# Side-chain changes in a nanobody against a Streptomyces STAS domain protein

Target, a STAS domain-containing protein from Streptomyces (possibly one domain of it): MSLDGAVTTSRDAGAVTDGQVGGRLPDRTAVARYEAHGTGVVVAHGSYDMQTVAPLATALGTAAEKYRKVVLDVSGVTFADSSFLNLLILTHRTTDLRLAGPTPQVKRILEITGVDTVLEVRETVEDAAAC

Starting nanobody: QVQLQESGGGLVQAGGSLRLSCAASGYTGGILAMAWYRQAPGKEREFVAAIKRDGDTDYADSVKGRFTISRDNAKNTVYLQMNSLKPEDTAVYYCAALRVLDGPFDSYWGQGTQVTVSS

Predicted starting complex, target first:
């Protein structure tokens, strides 16, 4: 599907998220990755459900294999359902997963489900990585 | 294996009221919460209100004081009473249920019901 197929992925060198900013609708997804002080950081943007969660699952799985602590920056996540929550729980089983910057919608589903009592949730990536 | 059916949408003038219903059928054990979301054309789906299994409720800031979510457990039905409607409330309203039994979380969504508020 994607015309840029191979470039929906990481921000290892800080070049990946280019190209898709200008014309994108709010419900499209994007995933980037980088490292900060031995912590893997994955950045998620857009709406996540069963049909859109796979690239994020790949990025989190890759980060979990490489880092003992992974921060997921969810400040760009405007909608998430059970597929997203299940991915968080699965990832946390294999690495120390922290969340940073949840939007009001994401906060609500974390609170309703109690996932916010299982994962560290902070307002910034720096705070999530430090704790 | 949970089916949600919304009803009660329609056309109403600003300042008016509507009551939406969401009937749940199938195997409804393990539902943690039921909620209403809405989506206006060209916008992302947004949270409106939720009611948890224990009865606690939550509302988006934009609807507090105007909308009330409630539940009839005997009918497995959740309601959204919408008062003082404004044109910006125009959207398709979706019912959602979040369930867990002994495995992963499951989300269920209804097909949506249109609410149109004319000025």
């Amino acid at each position: 599907m994607s015309l840029d197929g191979a470039v929906t992925t990481s921000r290892d060198a800080g070049a990946v998220t280019d190209g898709q900013v200008g014309g994108r609708l709010p419900d499209r997804t994007a995933v980037a990755r980088y490292e900060a002080h031995g912590t893997g950081v994955v950045v998620a943007h857009g709406s996540y459900d069963m049909q859109t969660v796979a690239p994020l699952a790949t990025a989190l799985g890759t980060a979990a294999e490489k880092y003992r602590k992974v921060v997921l920056d969810v400040s760009g996540v405007t909608f998430a359902d059970s597929s997203f929550l299940n991915l968080l729980i699965l990832t946390h089983r294999t690495t120390d997963l922290r969340l940073a910057g949840p939007t009001p919608q994401v906060k609500r589903i974390l609170e309703i489900t109690g996932v916010d009592t299982v994962l560290e949730v902070r307002e910034t990536v720096e705070d999530a990585a430090a704790c | 294996q949970v089916q949600l059916q919304e009803s009660g949408g329609g056309l109403v003038q600003a300042g008016g009221s509507l009551r939406l219903s969401c009937a749940a059928s199938g195997y409804t054990g393990g539902i943690l919460a039921m909620a209403w979301y809405r989506q206006a054309p060209g916008k992302e789906r947004e949270f409106v209100a939720a009611i948890k299994r224990d009865g606690d409720t939550d509302y988006a800031d934009s609807v507090k004081g105007r909308f009330t979510i409630s539940r009839d457990n005997a009918k497995n039905t959740v309601y959204l009473q919408m008062n003082s409607l404004k044109p910006e409330d125009t959207a398709v309203y979706y019912c959602a249920a979040l369930r867990v039994l002994d495995g992963p979380f499951d989300s269920y969504w209804g097909q949506g019901t249109q609410v149109t508020v004319s000025s």

The site combined the target's helical residues Ser82, Leu85, Asn86, Gln105, Arg108, Ile109, Ile112, Thr113 and Val115 with its loop residues Ser47, Thr78, Phe79 and Asp81. The starting nanobody met it through CDR3, CDR2 and several framework side chains. Numbering is sequential along each chain and follows no antibody scheme.

Every binding effect described here, like every structure, was computed rather than measured. Each variant was made from the baseline, meaning the best design up to that point, and compared with it.

## Phe105Ala and Asp106Tyr

The CDR3 pair Phe105Ala and Asp106Tyr ranked lower. Binder Phe105 had rested against target Ser82, Leu85, Asn86, Thr113 and Val115, whereas binder Asp106 only grazed Ser82. The variant could not be placed reliably on the target. Losing the ring seemed the likelier cause, although this pair did not separate the two changes.

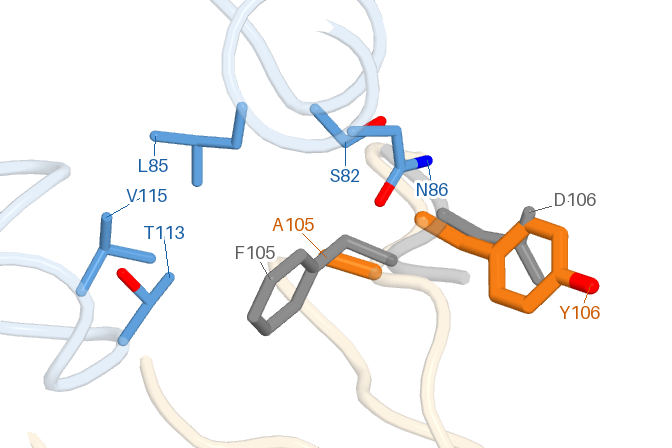
Phe105Ala and Asp106Tyr, with old side chains gray, new ones orange, and target Ser82, Leu85, Asn86, Thr113 and Val115 blue. Only one of the repeated predictions is pictured each time, with dashes for its possible hydrogen bonds; the description keeps to bonds found in a majority of the models.

## Tyr59Ser

Tyr59Ser in CDR2 left predicted affinity about the same and was not kept. The tyrosine had brushed target Arg108, while the serine formed a backbone hydrogen bond to it, with no apparent benefit.

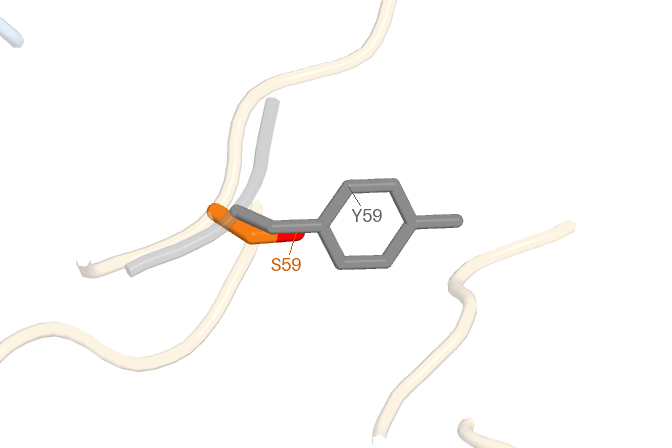
Tyr59Ser, with no target residue close enough to be drawn.

## Leu98Gln

With Leu98Gln in CDR3, predicted affinity fell sharply. The leucine had packed against target Thr113, and the glutamine variant had no dependable pose. An amide needs hydrogen-bond partners when shielded from water, so it probably suited this spot less well than a hydrocarbon.

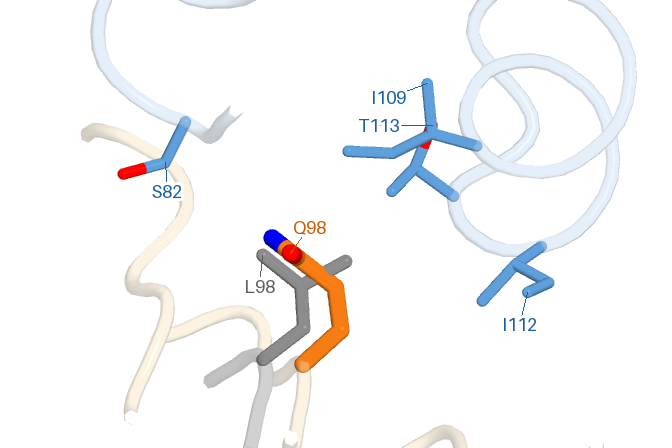
Leu98Gln beside target Ser82, Ile109, Ile112 and Thr113.

## Phe105Ile

Phe105Ile ranked level with the baseline, which kept its phenylalanine. Isoleucine preserved packing against target Ser82, Leu85 and Thr113 and the backbone hydrogen bond to Asn86. It gave up packing against Asn86 and Val115 and the backbone bond to Ser82. A sizeable hydrophobic group apparently sufficed without being aromatic.

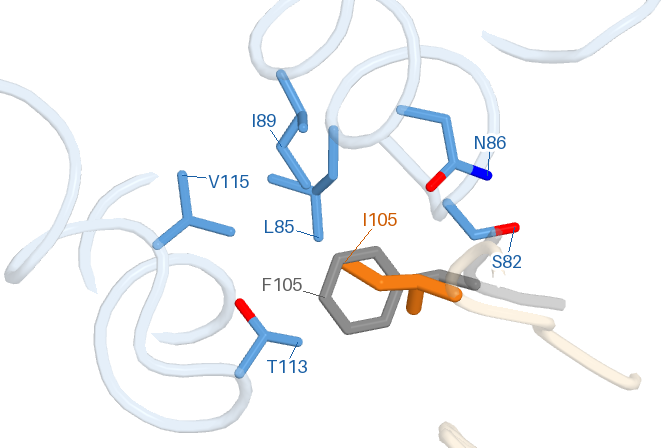
Phe105Ile among target Ser82, Leu85, Asn86, Ile89, Thr113 and Val115.

## Ala33Val and Lys52Trp

Combining Ala33Val in CDR1 with Lys52Trp in CDR2 was computed to be unfavorable. Both original residues had met target Ile112, the alanine only lightly, and no trustworthy pose emerged afterward. Two larger side chains may have crowded that spot, but neither could be blamed individually.

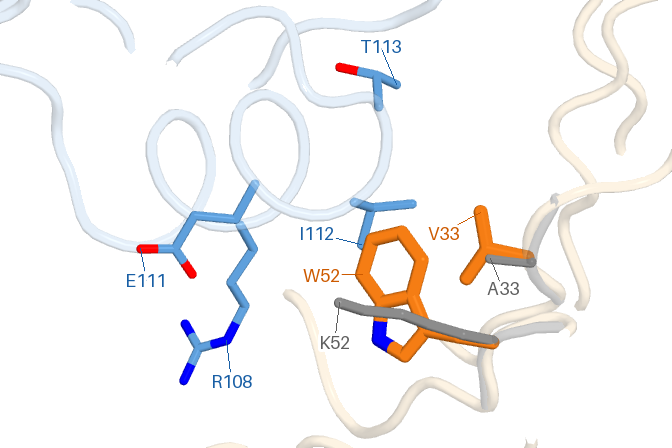
Ala33Val and Lys52Trp laid onto the baseline pose, near target Arg108, Glu111, Ile112 and Thr113.

## Asp106Asn

Asp106Asn made little difference to the ranking and was set aside. The pose shifted, yet asparagine skimmed target Ser82 just as aspartate had. The negative charge therefore seemed dispensable.

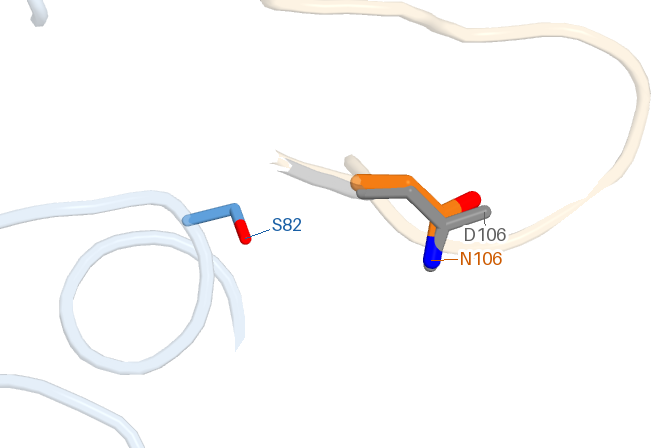
Asp106Asn next to target Ser82.

## Leu98His and Phe105Gln

Together, Leu98His and Phe105Gln were expected to hurt binding. Leucine and phenylalanine had both leaned on target Thr113, with the ring also reaching Leu85 and Val115. The variant's placement was uncertain, plausibly because two polar groups were poor substitutes for that hydrophobic cover.

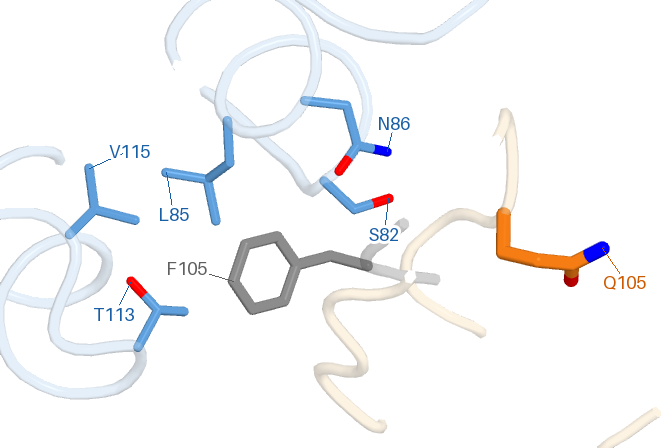
Phe105Gln laid onto the baseline pose, with target Ser82, Leu85, Asn86, Thr113 and Val115.

## Ser107His

Ser107His in CDR3 ranked higher and became the baseline. Serine had hydrogen-bonded to target Ser82 through both side chain and backbone. Histidine retained the backbone bond and packed against target Asp81 and Ser82, so its broader ring may have covered this polar patch better. The pose also shifted, and binder Phe105 lost its packing and backbone bond with Ser82.

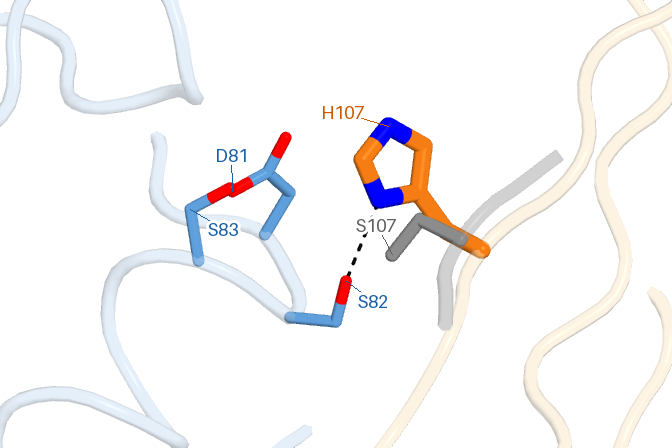
Ser107His alongside target Asp81, Ser82 and Ser83.

## Phe105Tyr

Predicted affinity fell with Phe105Tyr. Tyrosine gained contacts with target Ser82 and a hydrogen bond to the backbone of Thr113, but no longer packed against Leu85. The cost of burying a hydroxyl, along with the lost hydrophobic contact, may have outweighed the new bonds.

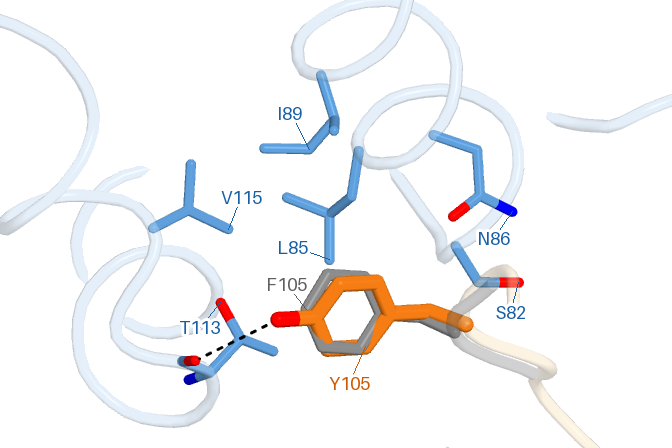
Phe105Tyr with target Ser82, Leu85, Asn86, Ile89, Thr113 and Val115.

## Lys52Gly and Phe105Gln

The variant carrying Lys52Gly and Phe105Gln ranked far lower. Glycine removed the side chain that had lain against target Ile112, and glutamine replaced the ring that had covered target Leu85, Thr113 and Val115. No reliable pose remained, and either loss could have contributed.

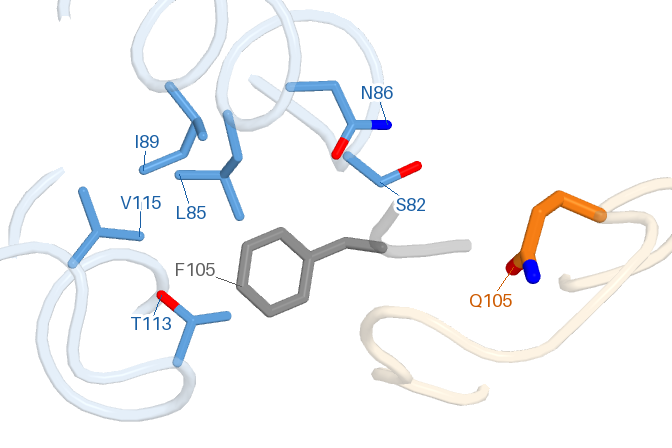
Phe105Gln overlaid on the baseline pose, near target Ser82, Leu85, Asn86, Ile89, Thr113 and Val115.

## Gly29Ser and Asp106Tyr

Gly29Ser in CDR1 with Asp106Tyr in CDR3 was computed to be favorable, and both joined His107 in the baseline. Their own contacts did not explain this: position 29 had no persistent target contact, and position 106 still only grazed target Ser82. Binder Phe105 did regain its packing and backbone bond with Ser82, suggesting an indirect adjustment of the loop that could not be assigned to either change.

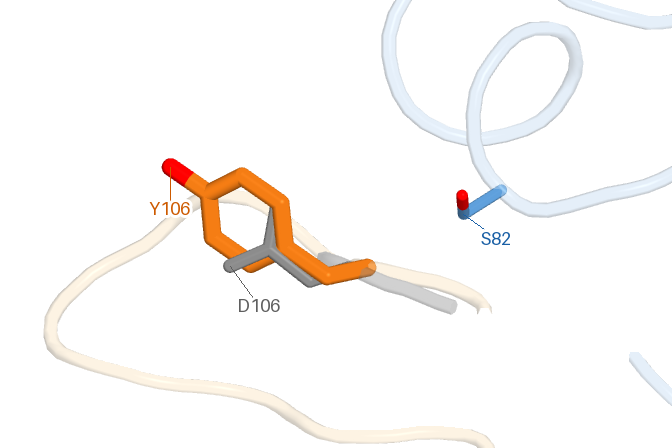
Asp106Tyr beside target Ser82.

## Phe105Ala

On its own, Phe105Ala was expected to hurt binding severely. The ring had spanned target Ser82, Leu85, Thr113 and Val115, and without it the nanobody lacked a credible pose. Since isoleucine had been tolerated earlier, a methyl group was probably too small to fill the space.

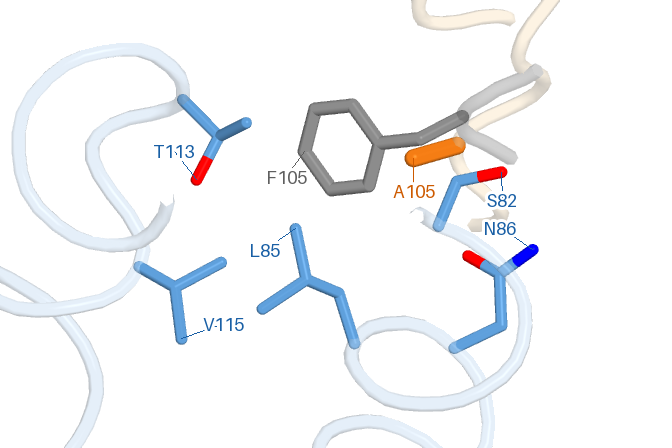
Phe105Ala amid target Ser82, Leu85, Asn86, Thr113 and Val115.

## Pro104Arg

Predicted affinity rose greatly with Pro104Arg in CDR3, which was carried forward. Proline had made only glancing contact with target Asn86 in the baseline, whereas arginine packed against it. Longer reach could have helped, as could releasing the backbone from proline's constraining ring.

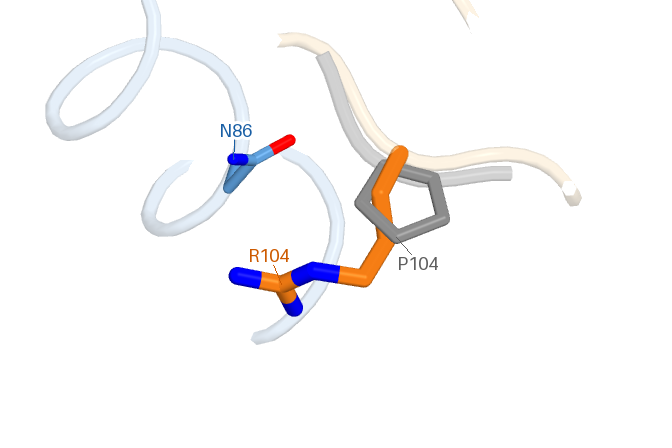
Pro104Arg next to target Asn86.

## Tyr59Lys

Tyr59Lys was computed to be roughly neutral and was not adopted. By now the baseline's tyrosine made a backbone hydrogen bond to target Arg108, which lysine merely brushed. As with serine, the ranking seemed insensitive to that bond.

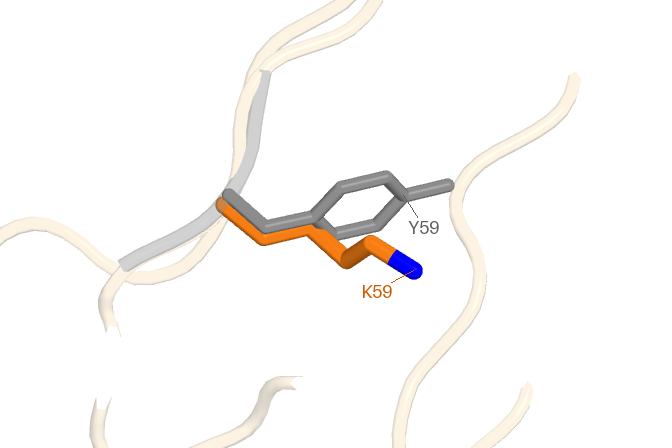
Tyr59Lys, with no target residue near enough to show.

## Arg104Thr

Arg104Thr ranked about the same, so arginine stayed. Threonine scarcely reached target Asn86, yet giving up arginine's packing and charge carried no clear predicted cost. This suggested that the earlier gain came mainly from removing proline.

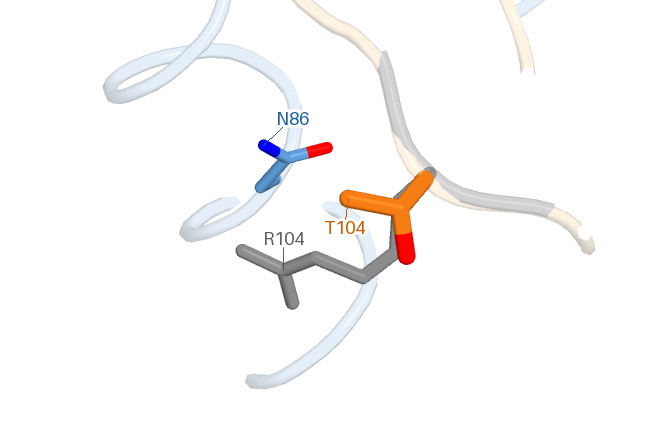
Arg104Thr beside target Asn86.

## The design with Gly29Ser, Pro104Arg, Asp106Tyr and Ser107His

The best design overall carried these four changes, ranked far higher than the start and had a confidently predicted interface.

Its sequence: QVQLQESGGGLVQAGGSLRLSCAASGYTSGILAMAWYRQAPGKEREFVAAIKRDGDTDYADSVKGRFTISRDNAKNTVYLQMNSLKPEDTAVYYCAALRVLDGRFYHYWGQGTQVTVSS

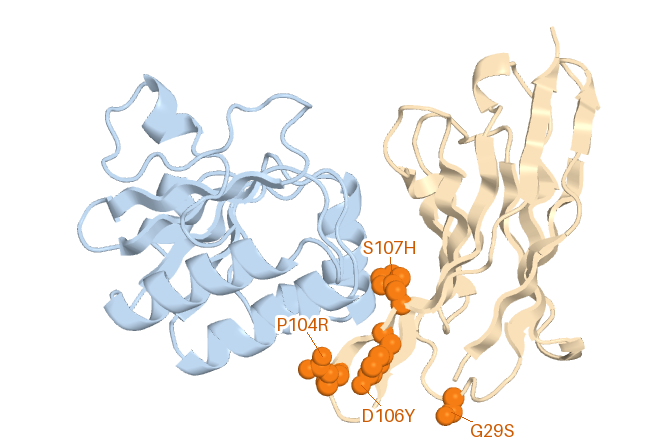
The whole final complex, with the target pale blue, the binder pale orange and the side chains that differ from the start as orange spheres.

## What this target wants from a binder

The predictions favored hydrophobic side chains at binder positions 98 and 105. In the final design, Leu98 lay against target Ile112 and Thr113, while Phe105 covered Ser82, Leu85, Thr113 and Val115. Isoleucine was an acceptable substitute at 105.

Nearby, they favored histidine at binder position 107, against target Asp81 and Ser82, and arginine or threonine over proline at 104. Binder Ser29 and Tyr106 were supported only as a pair, and position 59 accepted tyrosine, serine or lysine.

The modelled interface also used binder Tyr37, Arg45 and Trp109 around target Phe79, with Tyr37 hydrogen-bonding to target Gln105. Binder Phe47 packed against target Arg108, and binder Asp58 formed a salt bridge with it. These positions were never varied, so their requirements remained untested.

The predictions argued against glutamine at binder position 98 and alanine or tyrosine at 105. They also disfavored three paired changes: making 98 and 105 both polar, enlarging 33 and 52 together, and stripping the side chain from 52 while placing glutamine at 105.